# Learning from edits to an antibody Fv against a glutaredoxin family protein

The target is a glutaredoxin family protein from Actinomycetota.

Target sequence: MKVTIIGRPGCHLCEVAEGVIKDLILERDIEFEKLSILDDPKLAARYSEEIPVILIDGKVHDIFRVDEKRFLNAIGDGSTR

Starting antibody Fv, VH and VL, each chain numbered sequentially: VH: QVQLTESGPGLVAPSQSLSITCTVSGFSLTDYHVHWVRQPPGKGLEWLVVIRMSGRIYYNSALKSRLSISKDNSKSQVFLKMNSLQTDDTAMYYCARFGPKEYWGQGTTLTVSS VL: DIELTQSPATLSVTPGDSVSLSCRASQSVENNLHWYQQKSHESPRLLIKYASKLVSGIPSRFSGSGSGTDFTLSINSVETEDFGMYFCQQRWEYPYTFGGGTKLEIK

A model of the two together, with the target as the first chain:
Amino acid sequence: MKVTIIGRPGCHLCEVAEGVIKDLILERDIEFEKLSILDDPKLAARYSEEIPVILIDGKVHDIFRVDEKRFLNAIGDGSTR
Amino acid sequence: QVQLTESGPGLVAPSQSLSITCTVSGFSLTDYHVHWVRQPPGKGLEWLVVIRMSGRIYYNSALKSRLSISKDNSKSQVFLKMNSLQTDDTAMYYCARFGPKEYWGQGTTLTVSS
Amino acid sequence: DIELTQSPATLSVTPGDSVSLSCRASQSVENNLHWYQQKSHESPRLLIKYASKLVSGIPSRFSGSGSGTDFTLSINSVETEDFGMYFCQQRWEYPYTFGGGTKLEIK
């Protein structure tokens, strides 16, 4: 399983989302990736008004923020059930 | 070099409170979770609590009414308290870091006896 | 809470034998099942994480298999240093729980 954040440097919401995700996946076997819209024009064209965008296995899970319960359910963690 | 070290009172009377400190080195408490696990003599392991890197806390529900945990990130210390001690709280108490690499302290013995 | 049941409680073997230890969960923990070794007067030592991933520095004679509710720790050709207690642990949900253990002892 791979979790991706699409954002940019200096984005406060992106930093908050990154912190929440790192906390939630730290002790899980989950690959983490951070991408910047500044590095890829296709990402900028697609996502620039919605950052941070959170992808789970390439599919959009959420935008702007991470909801802990929704995220844990999406990655198959029993702690919220 | 990652290390966790527990320190506590050793011997406590019933009905009193326990305070145990886990001192960590080689990593920051803002980057890793710390767990507490206990083991009564000759028995299995019981998970007690985690304090996460974010400061979020999850207690074992069976003990939640008697446990509290806090940390001081600048001192690299995690503090475990347990109230209303009984003789069956006698155990080895461990702090541990479970991921991404796993480290355990050597443990500290608590004996609850008159 | 998720209960983990280990069997057998005790295994008596001769060095060189191969053995399998069982851990069964009361509900699915997917692959979030971990195996520990504990020798007398020592802290637990992680052997296998996520059901089947051998931890760096652990001898390759140790292996793990299973998913869901049924898990196995295997030791090919037991060595004298392998005698001790073995515990499984689930990290699927809080509270994290451990099995009651299997004692591996010399016959």
């Amino acid at each position: 399983m791979k979790v991706t954040i699409i954002g940019r440097p200096g984005c406060h919401l992106c930093e908050v989302a990154e912190g929440v995700i790192k906390d939630l996946i730290l002790e899980r076997d989950i690959e983490f990736e951070k991408l910047s819209i500044l590095d890829d024009p296709k990402l900028a064209a697609r996502y620039s008004e919605e950052i941070p965008v959170i992808l789970i296995d390439g599919k959009v899970h959420d935008i702007f923020r991470v909801d802990e319960k929704r995220f844990l359910n999406a990655i198959g963690d029993g702690s919220t059930r | 070099q990652v290390q966790l070290t527990e320190s506590g009172p050793g011997l406590v009377a019933p009905s009193q409170s326990l305070s145990i400190t886990c001192t960590v080195s080689g990593f920051s408490l803002t980057d890793y979770h710390v767990h507490w696990v206990r083991q009564p003599p000759g028995k299995g392991l019981e998970w007690l609590v985690v304090i996460r890197m974010s400061g979020r806390i999850y207690y074992n529900s069976a003990l939640k009414s008697r446990l509290s945990i806090s940390k001081d990130n600048s001192k690299s210390q995690v503090f475990l308290k347990m109230n209303s001690l009984q003789t069956d709280d006698t155990a080895m108490y461990y702090c541990a870091r479970f991921g991404p690499k796993e480290y355990w302290g050597q443990g500290t013995t608590l004996t609850v006896s008159s | 809470d998720i209960e983990l049941t280990q069997s057998p409680a005790t295994l008596s073997v001769t060095p060189g034998d191969s053995v399998s230890l069982s851990c069964r969960a009361s509900q699915s923990v997917e692959n979030n099942l971990h195996w520990y070794q504990q020798k007398s007067h020592e802290s637990p030592r992680l052997l296998i994480k996520y059901a089947s991933k051998l931890v760096s520095g652990i001898p390759s004679r140790f292996s793990g298999s299973g998913s869901g509710t049924d898990f196995t720790l295997s030791i090919n050709s037991v060595e004298t240093e392998d005698f001790g207690m073995y515990f499984c642990q689930q990290r699927w949900e809080y509270p994290y729980t451990f099995g009651g253990g299997t004692k591996l002892e010399i016959k």

Every structure and outcome below is computed, read from a model's view of the interface, and none has been measured.

1. Would VL W92R, an edit in CDR-L3, be considered an affinity-maturing change to the incumbent, meaning the best design so far and here the starting one? Prediction: no, affinity stays flat, and the incumbent stays. Trp92 lies against target Gly76, Asp77 and Gly78, and its backbone pairs with that of Gly78. Arg92 keeps the backbone pairing but touches only Asp77 with any substance. VL Tyr94 picks up contact with target Ser79. The lost ring contacts probably carry little weight.

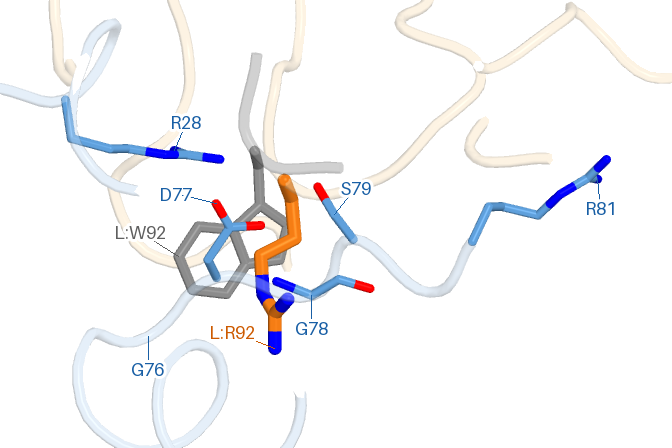
VL W92R beside target Arg28, Gly76, Asp77, Gly78, Ser79 and Arg81, with the old side chain in gray, the new one in orange and the target's residues in blue. Dashes in these pictures mark polar contacts in a single prediction; a bond that most other predictions lack is treated as absent in the text.

2. Predict the direction in which VH G99D, in CDR-H3, shifts affinity for the target. Prediction: upward; affinity likely rises, and this mutant becomes the incumbent. Gly99 has no side chain and only grazes target Leu26 and Glu27. Asp99 rests against both and hydrogen-bonds to the backbone of Glu27. The likely reason is that a polar side chain now fills a spot where there was none. Nearby, VH Phe98 also gains contact with Glu27, and VL Asn31 gains a hydrogen bond to target Asp29.

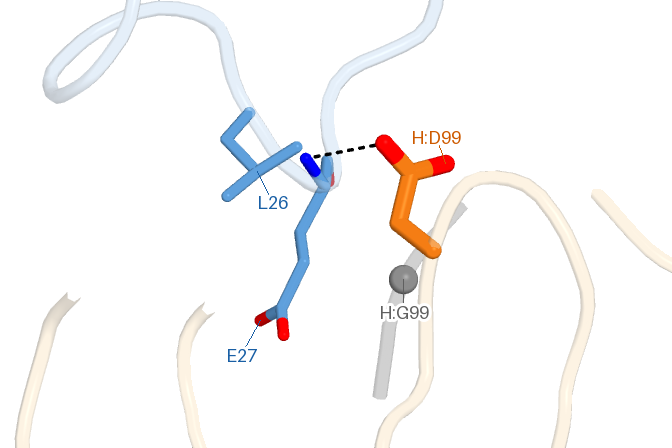
VH G99D beside target Leu26 and Glu27.

3. Would the VH R52K mutant, changed in CDR-H2, bind the target less well than the incumbent? Prediction: yes, far less well, so the incumbent stays. Arg52 forms a salt bridge with target Asp23 and also hydrogen-bonds to that residue's backbone. Lys52 keeps the salt bridge but loses the hydrogen bond. Positive charge alone therefore seems not to be enough here. Two VL hydrogen bonds fall away as well, from Asn31 to target Asp29 and from Tyr50 to the backbone of Arg28.

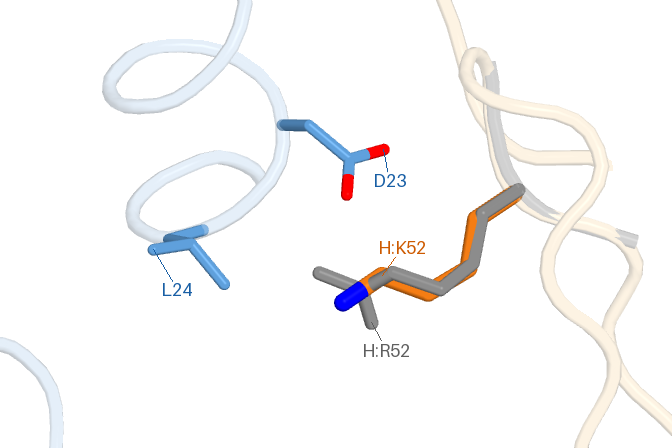
VH R52K beside target Asp23 and Leu24.

4. In which direction does VL N32E, in CDR-L1, push binding? Prediction: nowhere; it stays put, and so does the incumbent. Asn32 only skims target Glu27 and Arg28. Glu32 is just as loosely placed, skimming those two and Asp29. The edit adds a negative charge, but the neighbors carry charges of both signs and the contact is slight, which may be why little changes.

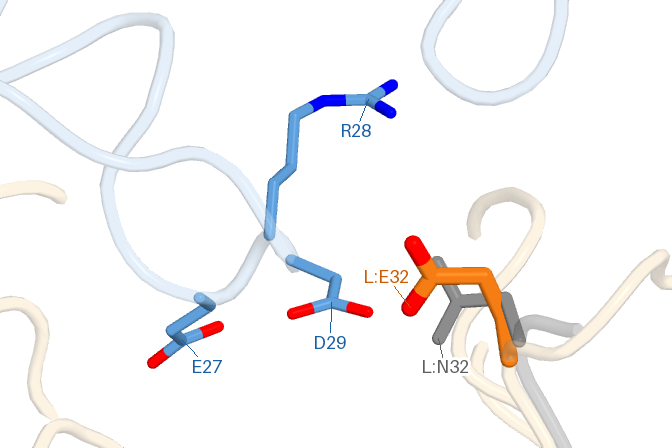
VL N32E beside target Glu27, Arg28 and Asp29.

5. Does the binder bind the target better with VL W92F, a second edit at this CDR-L3 position? Prediction: no, about the same, and the incumbent is kept. Trp92 sits against target Gly76, Asp77 and Gly78. The smaller Phe92 has only faint contact with Asp77, Ser79 and Arg81. As with arginine at this position, giving up much of the tryptophan's contact costs little in the model, so this patch is probably not a main source of binding.

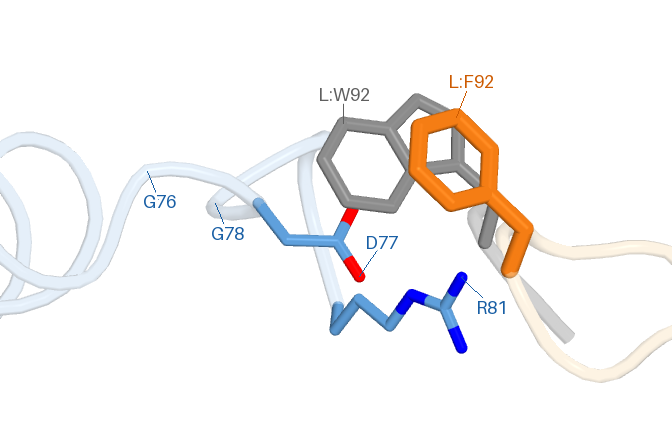
VL W92F beside target Gly76, Asp77, Gly78 and Arg81.

6. Does combining VH H35Y/S54K/D99S with VL Y94R make this a weaker binder of the target? Prediction: yes, a much weaker binder, and the incumbent stays. In the incumbent, His35 hydrogen-bonds to target Glu27, Ser54 hydrogen-bonds to Asp23, Asp99 holds the backbone of Glu27, and Tyr94 rests on Ser79. For the mutant, the model settles on no trustworthy placement, so its new contacts cannot be read. Four edits arrive together, and the blame cannot be divided among them.

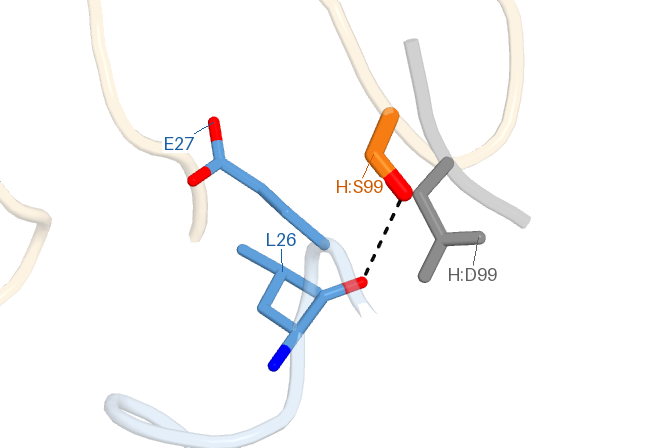
VH D99S, one of the four edits, beside target Leu26 and Glu27.

7. Would VL Y50A, in CDR-L2, be considered an affinity-maturing change? Prediction: no, it erodes affinity, and by a large margin; the incumbent stays. Tyr50 lies against target Arg28 and Asp29 and hydrogen-bonds to the backbones of Glu27, Arg28 and Asp29. Ala50 makes no lasting contact with the target. A plausible reading is that alanine removes both the aromatic surface and the polar group, with nothing nearby to replace them.

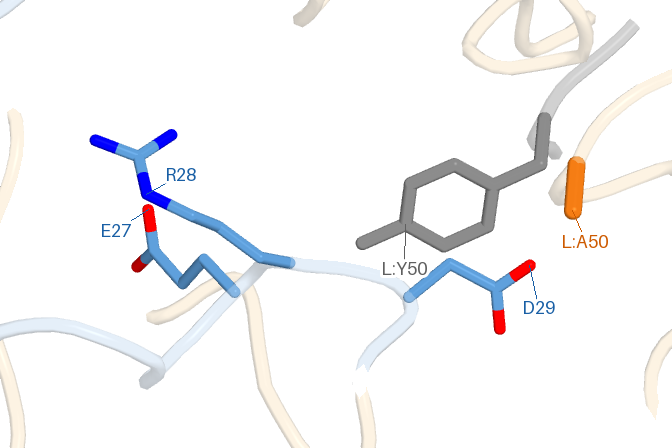
VL Y50A beside target Glu27, Arg28 and Asp29.

8. Predict the direction in which VH Y58V/F98L/D99T with VL W92F shifts affinity. Prediction: neither direction; affinity is likely unchanged, and the incumbent stays. Position 58 has no steady contact before or after. Leu98 still rests on target Glu27, as Phe98 does. Thr99 keeps contact with Leu26 and Glu27 but drops the hydrogen bond to the backbone of Glu27. Phe92 keeps contact with Gly78 and pairs with its backbone. Small gains and losses may cancel out, though the bundle does not show which matter.

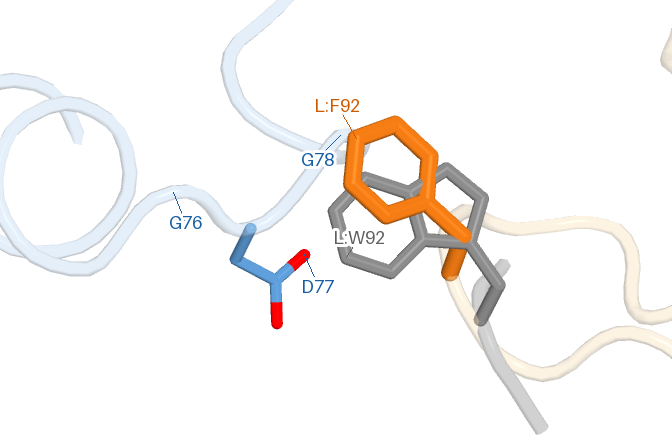
VL W92F, one of the four edits, beside target Gly76, Asp77 and Gly78.

9. Would the mutant carrying VH H33K/F98Y and VL Y50F/R91H bind the target less well than the incumbent? Prediction: yes, far less well; no change is carried forward. In the incumbent, His33 rests on target Asp23, Leu26 and Glu27, and Phe98 on Glu27. Tyr50 holds the stretch from Glu27 to Asp29, and the backbone of Arg91 hydrogen-bonds to Arg28. The mutant's placement is too uncertain to show what replaces these contacts, and no single edit can be held responsible.

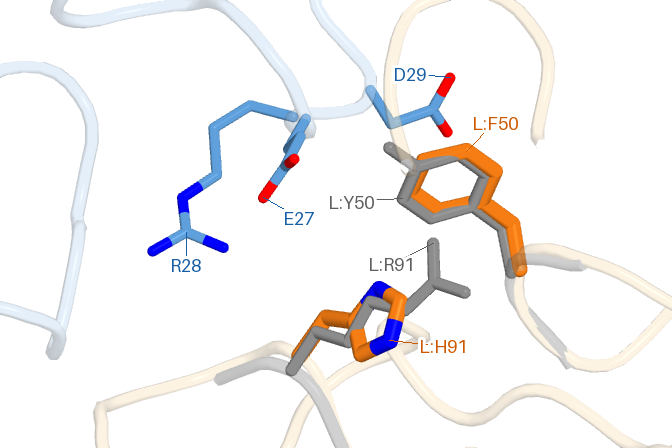
VL Y50F and R91H, laid onto the earlier design's pose, beside target Glu27, Arg28 and Asp29.

10. In which direction does VH R52W, back in CDR-H2, push binding? Prediction: downward, and steeply; the incumbent stays. Arg52 contributes its salt bridge to target Asp23 and its hydrogen bond to that residue's backbone. Trp52 has neither, and lies against Asp23 and Leu24 instead. A large uncharged ring is probably a poor exchange for a positive charge beside an acidic residue. On VL, Tyr50 loses its contacts with Arg28, and Asn31 loses its hydrogen bond to Asp29.

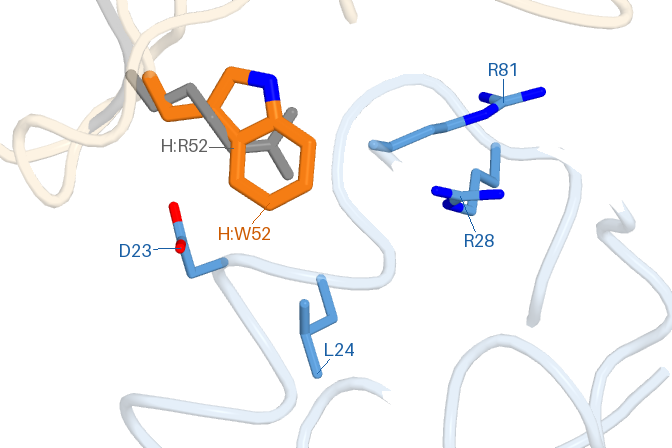
VH R52W beside target Asp23, Leu24, Arg28 and Arg81.

11. Does the binder bind the target better with VH H33G/S54D and VL N31D/Y50W? Prediction: no, far worse, and the incumbent stays. Before the edits, His33 and Ser54 both contact target Asp23, Asn31 hydrogen-bonds to Asp29, and Tyr50 holds Glu27 through Asp29. Afterward the model offers no dependable placement. S54D and N31D each set a new negative charge near an acidic target residue, which may contribute, but the four edits cannot be separated.

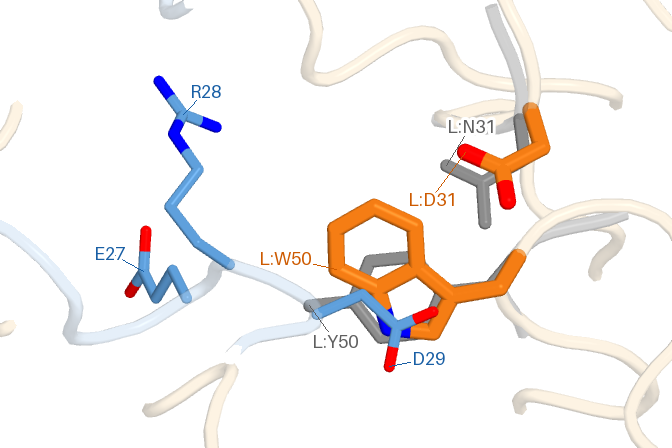
VL Y50W and N31D, laid onto the earlier design's pose, beside target Glu27, Arg28 and Asp29.

12. Might VL Y94K, in CDR-L3, make this binder a weaker binder of the target? Prediction: yes, a weaker binder, and the incumbent stays. Tyr94 rests on target Ser79. Lys94 hydrogen-bonds to Ser79 through its own backbone, while its side chain brings a positive charge close to Arg28. Repulsion between those like charges is a likely cause. VH Arg52 also gives up its hydrogen bond to the backbone of Asp23, though it gains a salt bridge with Glu68.

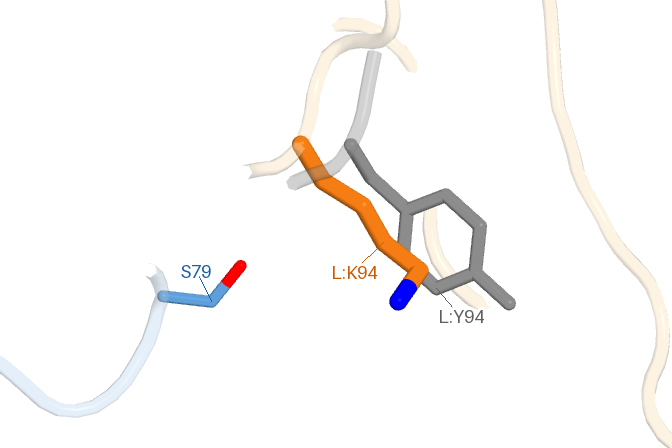
VL Y94K beside target Ser79.

13. Would VH Y32A, in CDR-H1, be considered an affinity-maturing change? Prediction: yes, it matures affinity, and this mutant becomes the incumbent. Tyr32 rests on target Leu26, whereas Ala32 scarcely reaches it. The listed contacts show only a loss, so they do not explain the gain. What the result does suggest is that the tyrosine ring is not needed at this position.

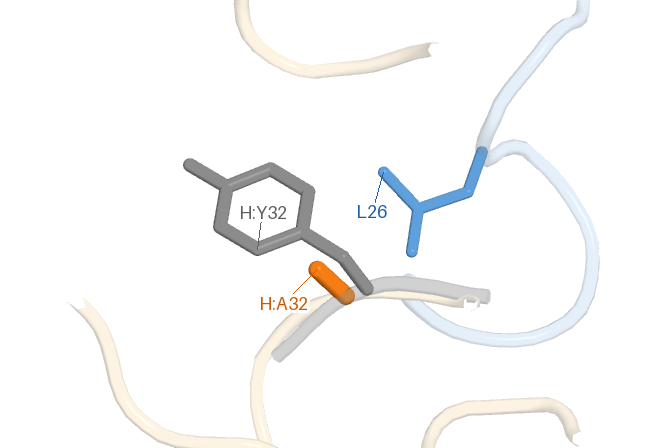
VH Y32A beside target Leu26.

14. Predict the direction in which VH R56K with VL E30K/V55L/E93S shifts affinity. Prediction: upward; affinity likely rises, and this mutant becomes the incumbent. Lys56 preserves the salt bridge to target Glu68, as expected when one positive side chain replaces another. Lys30 lightly touches Gly76, position 55 stays clear of the target, and Ser93 brushes Thr80 where Glu93 brushed Ser79 and Arg81. Elsewhere, VL Asn32 gains a hydrogen bond to the backbone of Glu27. The four edits share the credit, since none is tested alone.

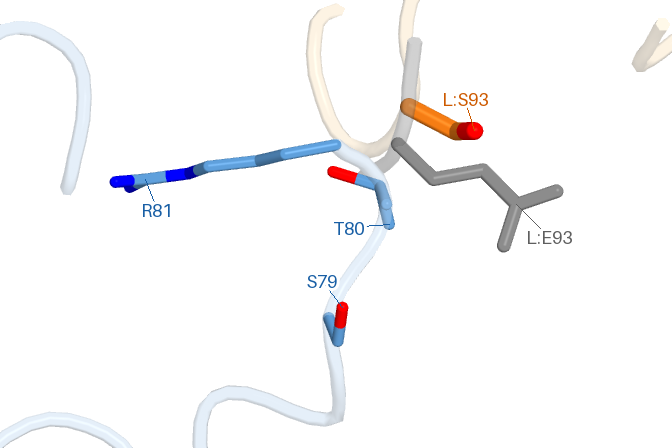
VL E93S, one of the four edits, beside target Ser79, Thr80 and Arg81.

15. Would the mutant with VH R52M/F98Y/D99N and VL Y94F bind less well than the incumbent? Prediction: yes, less well, so the incumbent stays. Met52 touches target Asp23 and Leu24 but has no charge to replace arginine's salt bridge, a likely part of the cost. Tyr98 still rests on Glu27. Asn99 hydrogen-bonds to the backbone of Leu26 rather than that of Glu27, and Phe94 settles on Ser79. The whole pose also shifts, so the loss cannot be pinned on one edit.

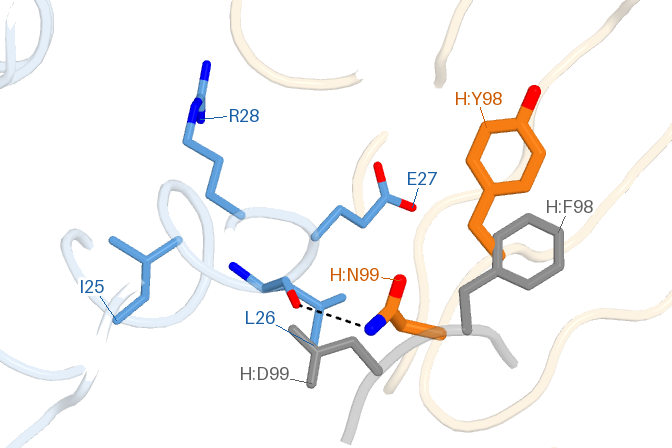
VH D99N and F98Y, two of the four edits, beside target Ile25, Leu26, Glu27 and Arg28.

16. In which direction does VH M53Y, in CDR-H2, push binding? Prediction: downward, by a large margin, and the incumbent stays. Met53 rests on target Lys22, Asp23 and Leu26. Tyr53 keeps all three contacts and adds hydrogen bonds to the backbones of Gly19 and Asp23. VL Asn32 loses its bond to the backbone of Glu27, but Tyr50 gains one there. These contacts do not account for so large a drop, a reminder that a longer list of contacts need not mean tighter predicted binding.

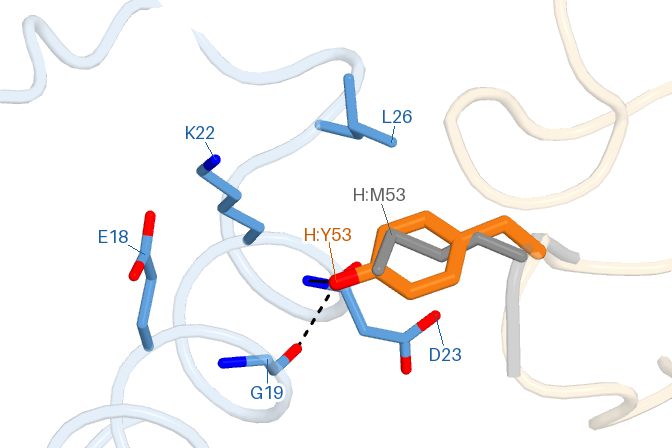
VH M53Y beside target Glu18, Gly19, Lys22, Asp23 and Leu26.

The overall best is therefore the mutant from the fourteenth trial, carrying VH Y32A/R56K/G99D and VL E30K/V55L/E93S. It is predicted to bind far better than the starting design.

Final sequence: VH: QVQLTESGPGLVAPSQSLSITCTVSGFSLTDAHVHWVRQPPGKGLEWLVVIRMSGKIYYNSALKSRLSISKDNSKSQVFLKMNSLQTDDTAMYYCARFDPKEYWGQGTTLTVSS VL: DIELTQSPATLSVTPGDSVSLSCRASQSVKNNLHWYQQKSHESPRLLIKYASKLLSGIPSRFSGSGSGTDFTLSINSVETEDFGMYFCQQRWSYPYTFGGGTKLEIK

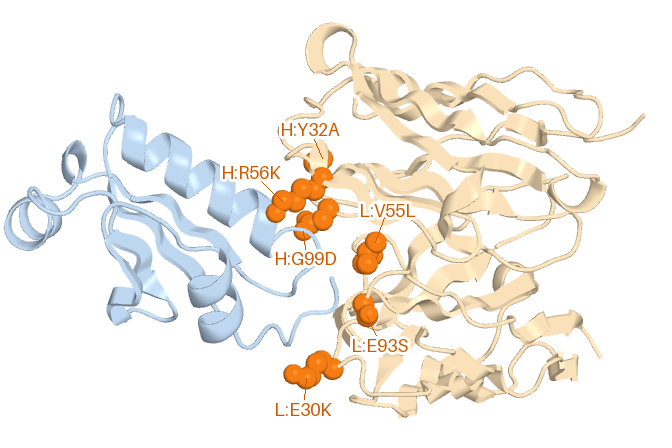
The whole final complex, with the target in pale blue, the binder in pale orange and the side chains that differ from the start as orange spheres.

What does this target want from a binder? The predictions favor a design that answers its acidic residues, Asp23, Glu27, Asp29 and Glu68, without crowding Arg28 with positive charge.

VH position 52 gives the clearest lesson. It wants arginine: lysine and tryptophan each fare far worse alone, and methionine appears in a losing group. All three lack arginine's hydrogen bond to the backbone of Asp23. VL position 50 wants a side chain that can both cover Arg28 and Asp29 and hydrogen-bond. Tyrosine does this and alanine fails badly, while phenylalanine and tryptophan are seen only in losing groups.

At VH 99, aspartate improves on glycine. The preference is not absolute, since threonine sits in a group that holds level. VH 53 favors methionine over tyrosine, and VH 32 favors small alanine over tyrosine, both for reasons the contacts leave open. VH 56 keeps its link to Glu68 as either arginine or lysine.

VL 92 is forgiving, as arginine and phenylalanine both hold level, and VL 32 accepts glutamate. At VL 94, lysine is best avoided, and arginine, which carries the same charge, appears in a losing group.

VH His33, His35 and Ser54 and VL Asn31 all touch acidic target residues in the final model, but they were changed only in groups, so their individual worth remains unsettled. VL Lys53 forms a salt bridge with Asp29 and was never changed. Keeping all five is the cautious choice.